The target was a DUF1292 domain-containing protein from the Terrabacteria group.

Target sequence: MSRISIKNMDGTMEEVDLVNAFKINELNKRFVILSKGESAGEGMSKIYVSEFIENEPGVYSLVGIKDDQIWQRVKEAMKQIVES

Starting nanobody, numbered sequentially along the chain: QVQLQESGGGLVEAGGSLRLSCLGSGLILGYNVVGWFRQAPGKEREFVASIFANGDSTNYADSVKGRFTISRDNAKNTVYLQMSSLKPEDTAVYYCAGIRSDLVLVWGQGTQVTVSS

Computed backbone of the complex, before any changes:
Amino acid sequence: MSRISIKNMDGTMEEVDLVNAFKINELNKRFVILSKGESAGEGMSKIYVSEFIENEPGVYSLVGIKDDQIWQRVKEAMKQIVES
Amino acid sequence: QVQLQESGGGLVEAGGSLRLSCLGSGLILGYNVVGWFRQAPGKEREFVASIFANGDSTNYADSVKGRFTISRDNAKNTVYLQMSSLKPEDTAVYYCAGIRSDLVLVWGQGTQVTVSS
Repeated sequence: MSRISIKNMDGTMEEVDLVNAFKINELNKRFVILSKGESAGEGMSKIYVSEFIENEPGVYSLVGIKDDQIWQRVKEAMKQIVES
Repeated sequence: QVQLQESGGGLVEAGGSLRLSCLGSGLILGYNVVGWFRQAPGKEREFVASIFANGDSTNYADSVKGRFTISRDNAKNTVYLQMSSLKPEDTAVYYCAGIRSDLVLVWGQGTQVTVSS
């Protein structure tokens, strides 16, 4: 699955790229990683990470991440710490 | 400075196979998610495939499912895209991209794949 529809709070729809999804088992929560094609500087694009609700097949609403402890765990999951 | 280097592109006949490589200079190990995007002439860039650092979570665009396989070799700091059953519609510049911890996709310079009929 590469393109998904996001239903915004005002009822408008936005198509975005689903880059990947992951689960944090300690939280029993699932998250999506999205790209909207927005530039973050030369050679870079912005991404978004959020909890989600599937309204219909291919149509999602973003819940956001409001709890600071959950957000910290999400950032840790996104960061690779590698012993080389 | 560019941290991702694609290779393996080229000209191939329809039905053929190619393997693309994305080599990171030291920093691909800092990317939890690495993926491939492509852009055909006159079209918007589109997602192709992605893989998490642990190798267990993969995602594919519907147009490439069953034909493309993404894999990761952390010992070689390399991500691969194995492309099989190639079609002329797969003709594009393929970009490797990594997600940094500050929630930014970082792009490579791209490698051309041309599929002739």

All structures and changes in binding described here were predicted by computation, and none was measured.

The first mutant put arginine in place of the binder's Ser50, phenylalanine in place of Thr58 and serine in place of Arg100. Ser50 had hydrogen-bonded to the target's Val19 backbone and Asn20, while the other two had only grazed the target. It ranked far lower than the starting sequence, and no reliable pose emerged. Arginine may have been too large for the serine's site.

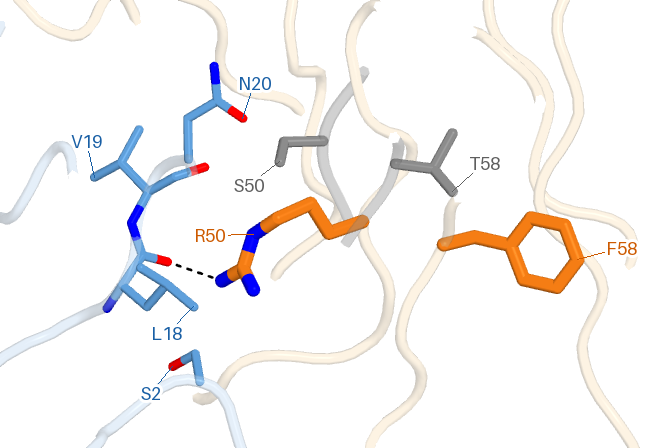
Arg50 and Phe58 near target Val19 and Asn20, with old side chains gray, new ones orange and target residues blue. Only one of the repeated predictions is pictured each time, with dashes for its possible hydrogen bonds; only those that persist from model to model count as bonds in the text.

Next came isoleucine in place of Leu29 and Val104, and leucine in place of Val33. Leu29 had rested on the target's Val82 and Val104 on its Ala40 and Met44, with Val33 making little contact. The ranking was essentially unchanged, and the parent sequence stayed. Ile104 additionally reached target Lys46 and Leu33 met Asn20, but losses elsewhere may have offset this.

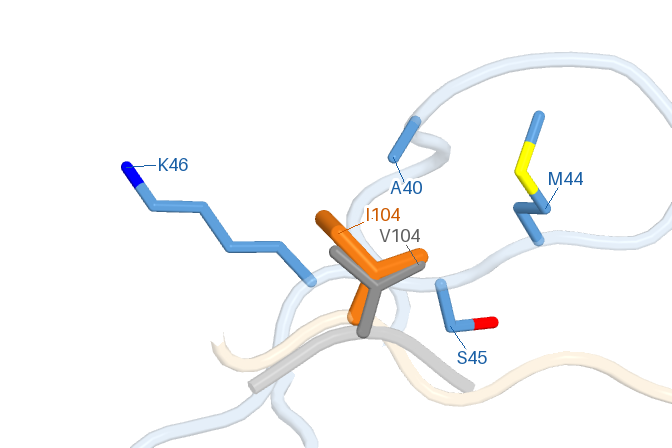
Ile104 beside target Ala40, Met44 and Lys46.

Tyrosine in place of Leu103 was paired with serine in place of Leu105. These CDR3 leucines had formed backbone hydrogen bonds with the target's Ile47 and Ser45, respectively, and both had packed against Ile47. Predicted binding was much weaker, with no dependable pose. Nonpolar side chains probably helped to shield and secure that backbone pairing.

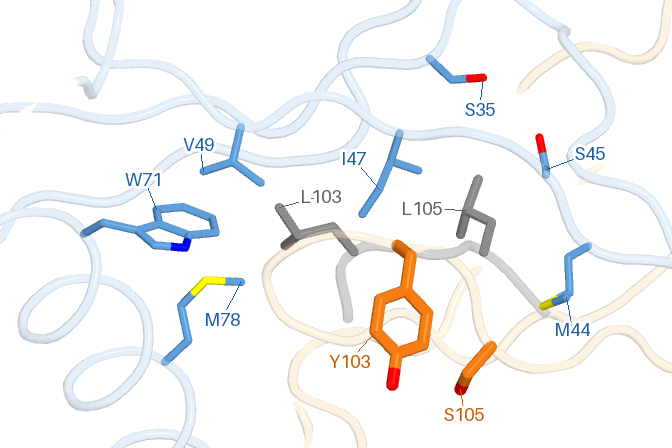
Tyr103 and Ser105 near target Ser45, Ile47 and Met78.

Another mutant carried proline in place of Leu29 and leucine in place of both Asn32 and Val104. Asn32 had hydrogen-bonded to the target helix backbone from Ala77 to Lys79, while Leu29 had touched Val82, and Val104 had touched Ala40 and Met44. It scored far above the start and became the parent sequence. Leu32 packed against target Met78 and Ile81, and the binder's Phe52, Ile99 and Ser101 gained contacts, whereas Pro29 and Leu104 touched little. Covering the helix's nonpolar face was the likeliest benefit, though the mutations were not separated.

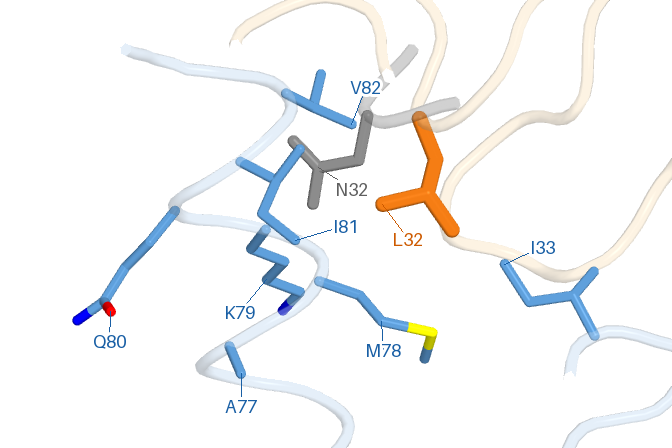
Leu32 beside target Met78 and Ile81.

Tyrosine in place of Leu32, which had covered the target's Met78 and Ile81, came with leucine in place of Asn54, which had brushed Ile81 and Ser84. The mutant greatly underperformed the parent sequence in silico. Tyr32 lay on Met78 and Lys79 but no longer packed on Ile81, and Leu54 added little. The ring may have fitted the helix less closely.

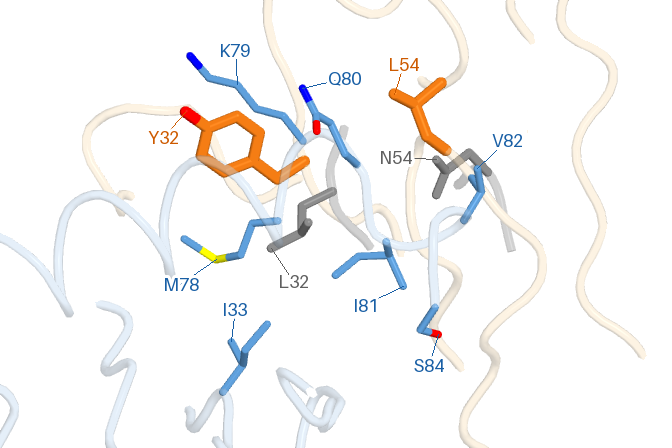
Tyr32 and Leu54 near target Met78, Lys79 and Ile81.

Glycine in place of Leu103 and arginine in place of Leu105 changed the residues flanking the target's Ile47, the former also touching Val49 and Met78. This mutant ranked far lower and had no credible pose. Removing one side chain and charging the other presumably undermined the hydrophobic packing.

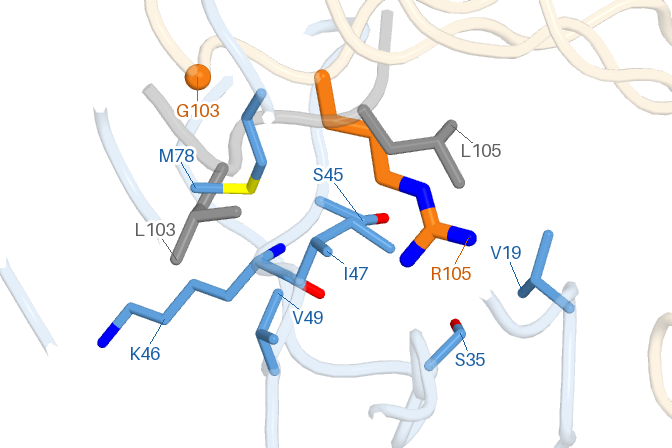
Gly103 and Arg105 laid onto the parent pose, near target Ser45, Ile47 and Val49.

Threonine in place of Tyr31, tryptophan in place of Leu32 and methionine in place of Ile99 followed. Tyr31 had skimmed the target's Val82, Leu32 had covered Met78 and Ile81, and Ile99 had touched Val19 and Ile47. Predicted binding fell sharply. Trp32 packed only on Val82, and Met99 traded Val19 for Ile33. Again, an aromatic at position 32 seemed a poor fit.

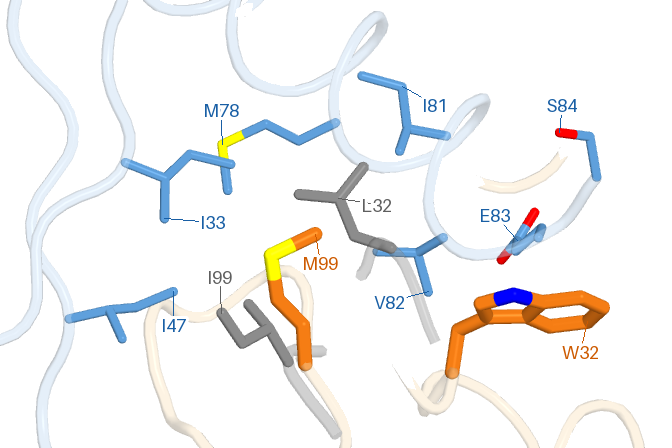
Trp32 and Met99 near target Ile33, Ile47 and Val82, with the old binder laid onto the new pose.

Arginine in place of Val33 accompanied tryptophan in place of Phe52. The valine had lightly touched the target's Val19 and Ile33, while the phenylalanine had nestled among Asn20, Ala21, Phe22, Ile33 and Ile81. The pair scored far below the parent sequence, without a trustworthy pose. Either the charge or the larger ring could have disrupted this mostly nonpolar site.

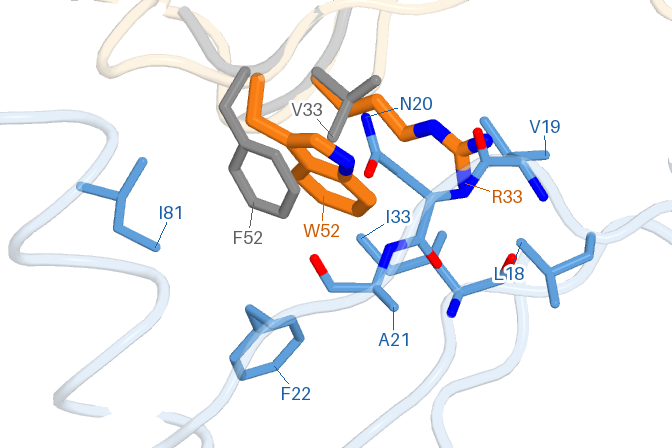
Arg33 and Trp52 laid onto the parent pose, near target Val19, Phe22 and Ile33.

Serine in place of Ala53, which had lacked steady contact, was combined with methionine in place of Leu105, which had lain against the target's Ser45 and Ile47. Predicted binding was stronger, and this became the parent sequence. Met105 preserved the backbone bond and packing, Ser53 grazed target Ile81 and Val82, and the binder's Trp107 lost contacts. These changes did not explain the gain.

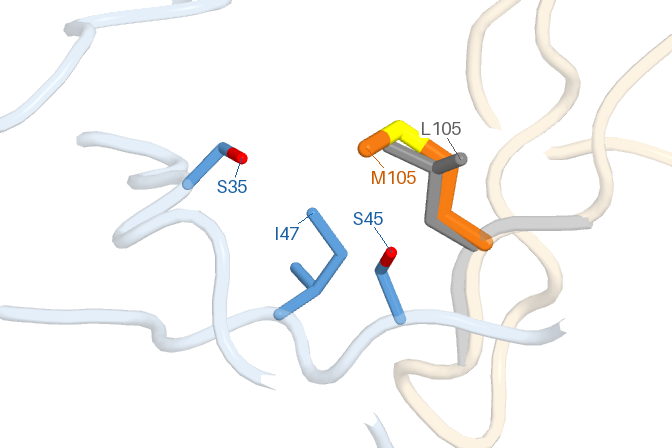
Met105 beside target Ser35, Ser45 and Ile47.

The next mutant had threonine in place of Ser50, glycine in place of Ser53 and proline in place of Ser101. Ser50 had bonded to the target's Val19 and Asn20, Ser53 had skimmed the helix, and Ser101 had touched Met78. It ranked much lower. Thr50 kept the serine's contacts, but Pro101 shifted to Val82 and the binder's Ser57 lost its backbone bond to Asn20. Glycine and proline may have altered the loop shapes.

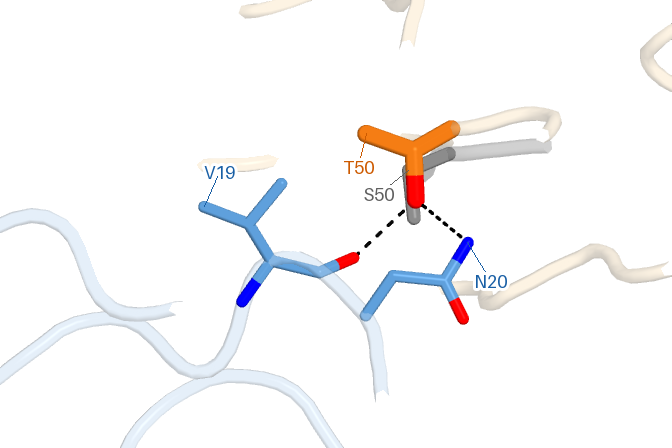
Thr50 beside target Val19 and Asn20.

Serine in place of Gly30, threonine in place of Ile99 and arginine in place of Met105 were tried together. Gly30 had been marginal, but the other two had packed on the target's Ile47. The mutant underperformed badly in silico and found no convincing pose. More polar side chains probably suited that hydrophobic patch poorly.

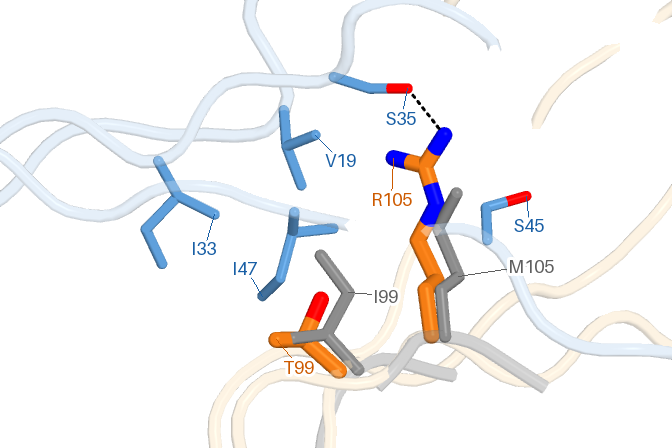
Thr99 and Arg105 near target Val19, Ser45 and Ile47.

Tyrosine in place of both Ser50 and Phe52, which had met the target's Val19-to-Phe22 stretch, came with isoleucine in place of Leu104, a neighbour of its Met44. Predicted binding was far weaker, and the pose was uncertain. Since Ile104 had been tolerated earlier, crowding by the tyrosines was the likelier cause.

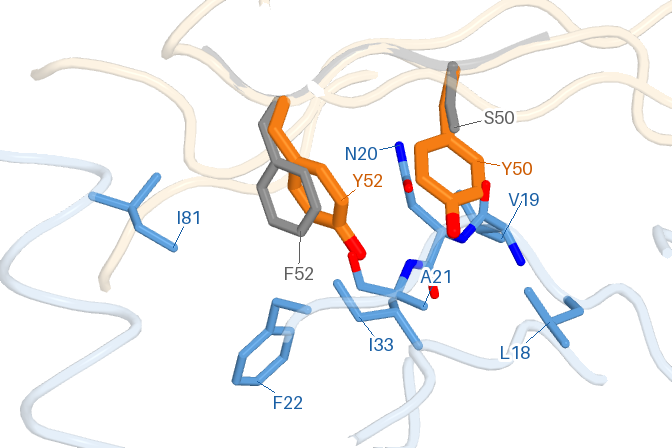
Tyr50 and Tyr52 laid onto the parent pose, near target Val19, Asn20 and Phe22.

Another combination was alanine in place of Val33, asparagine in place of Ser57 and arginine in place of Met105. Val33 had touched little, Ser57 had bonded to the target's Asn20, and Met105 had engaged Ser45 and Ile47. It scored far below the parent sequence. The binder docked differently, with Asn57 on target Lys75 and Met78, and Arg105 bonding to the backbone of Ile81, Val82 and Ser84. Arginine again appeared ill-suited to the site beside Ile47.

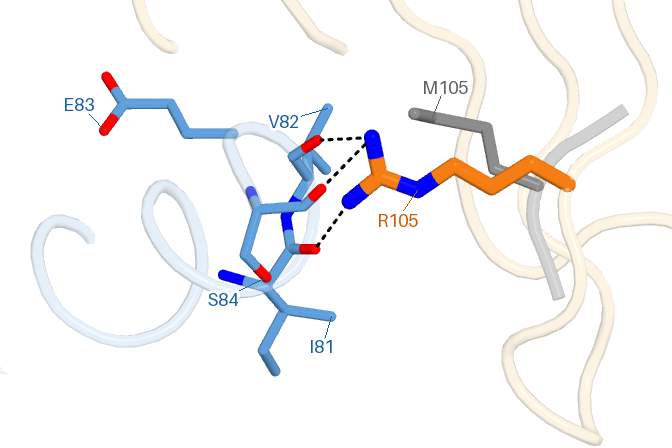
Arg105 near target Ile81, Val82 and Ser84, with the old binder laid onto the new pose.

Valine in place of Gly55, glutamine in place of Ser57 and isoleucine in place of Ser101 came next. Gly55 had made no steady contact, Ser57 had bonded to the target's Asn20, and Ser101 had touched Met78. This mutant outperformed the parent sequence in silico and replaced it. Ile101 spanned target Met78, Lys79 and Val82, and the binder's Asn54 gained hydrogen bonds to the Ile81 and Val82 backbone. Gln57 kept only its backbone bond, and Val55 hardly touched. Broader coverage of the helix plausibly helped.

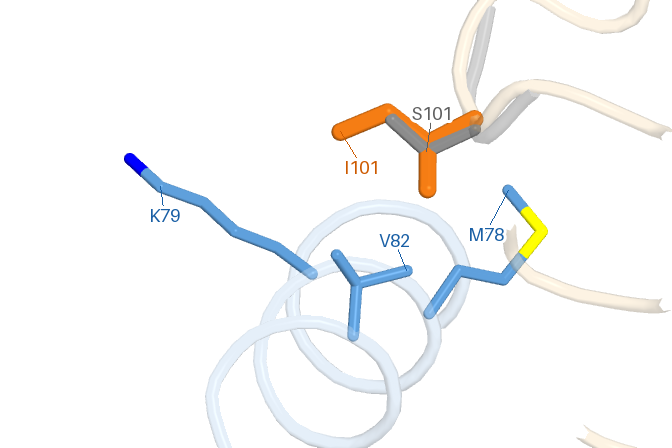
Ile101 beside target Met78, Lys79 and Val82.

Proline in place of Val33 joined tyrosine in place of Phe52 and threonine in place of Leu103. Val33 had made slight contact, Phe52 had filled the site by the target's Phe22, and Leu103 had touched Ile47, Val49, Trp71 and Met78. The mutant ranked far lower, with no reliable pose. Threonine may have underfilled its site, or proline distorted the binder's backbone.

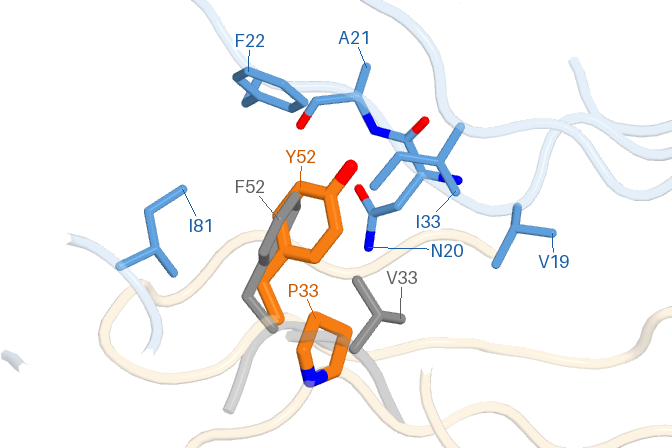
Pro33 and Tyr52 laid onto the parent pose, near target Val19, Phe22 and Ile33.

Isoleucine in place of Leu32, tyrosine in place of Phe52 and leucine in place of Thr58 altered residues that had, respectively, covered the target helix, packed by Phe22 and grazed Asn20. Predicted binding was weaker. Ile32 and Leu58 kept their predecessors' contacts, while Tyr52 bonded to the target's Ala21 backbone but lost Phe22, and the binder's Ile101 lost Val82. The new bond apparently did not repay the lost packing.

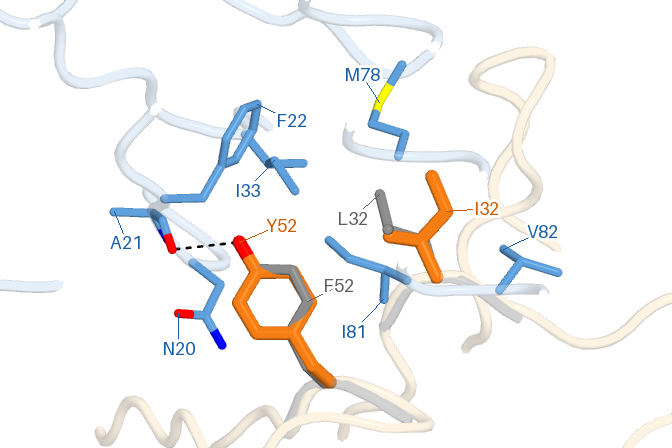
Ile32 and Tyr52 near target Ala21, Phe22 and Ile81.

Leucine in place of Pro29, glycine in place of Val55 and serine in place of Gln57 restored starting residues. Pro29 and Val55 had skimmed the target helix, and Gln57 had bonded to Asn20 through its backbone. The mutant scored level with the parent sequence, which was retained. Ser57 regained a side-chain bond to Asn20, and the binder's Asn54 lost its bonds to the helix. This suggested that Ile101, still present, had supplied most of the preceding gain.

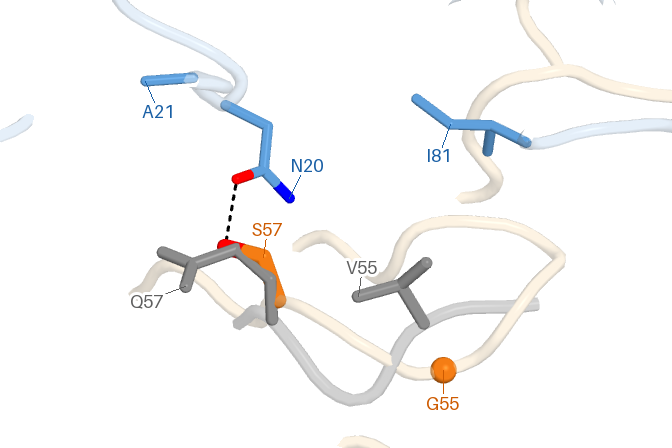
Gly55 and Ser57 near target Asn20 and Ile81.

The best design carried Pro29, Leu32, Ser53, Val55, Gln57, Ile101, Leu104 and Met105, and it ranked far higher than the start.

Final sequence: QVQLQESGGGLVEAGGSLRLSCLGSGLIPGYLVVGWFRQAPGKEREFVASIFSNVDQTNYADSVKGRFTISRDNAKNTVYLQMSSLKPEDTAVYYCAGIRIDLLMVWGQGTQVTVSS

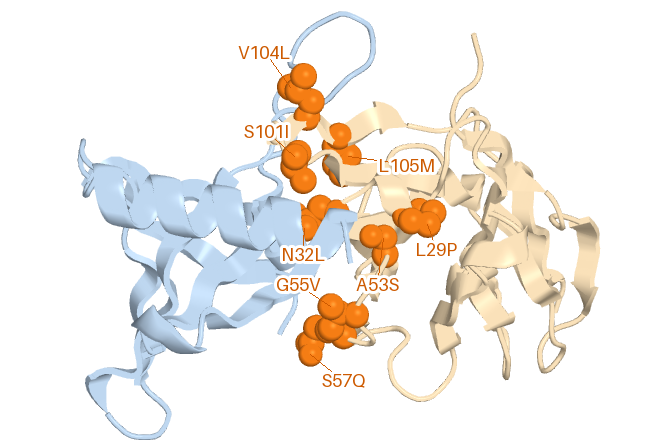
The final complex, with the target pale blue, the binder pale orange and the side chains that differ from the start as orange spheres.

The predictions favored aliphatic side chains against the target's Met78, Ile81 and Val82, supplied by the binder's Leu32 and Ile101. Around target Ile47, they favored Ile99, Leu103 and methionine or leucine at 105, with backbone bonds to Ser45 and Ile47 intact. Along the target's Val19-to-Phe22 stretch, they favored a small Ser50 and a hydrophobic Phe52, supported by the unvaried Phe47 and Asn59. Binder positions 29, 55, 57 and 104 appeared more tolerant. Although mutations were always tested in groups, the predictions argued against aromatics at 32, bulk at 50, tyrosine or tryptophan at 52, glycine at 103, and polar or charged residues at 99, 103 and 105.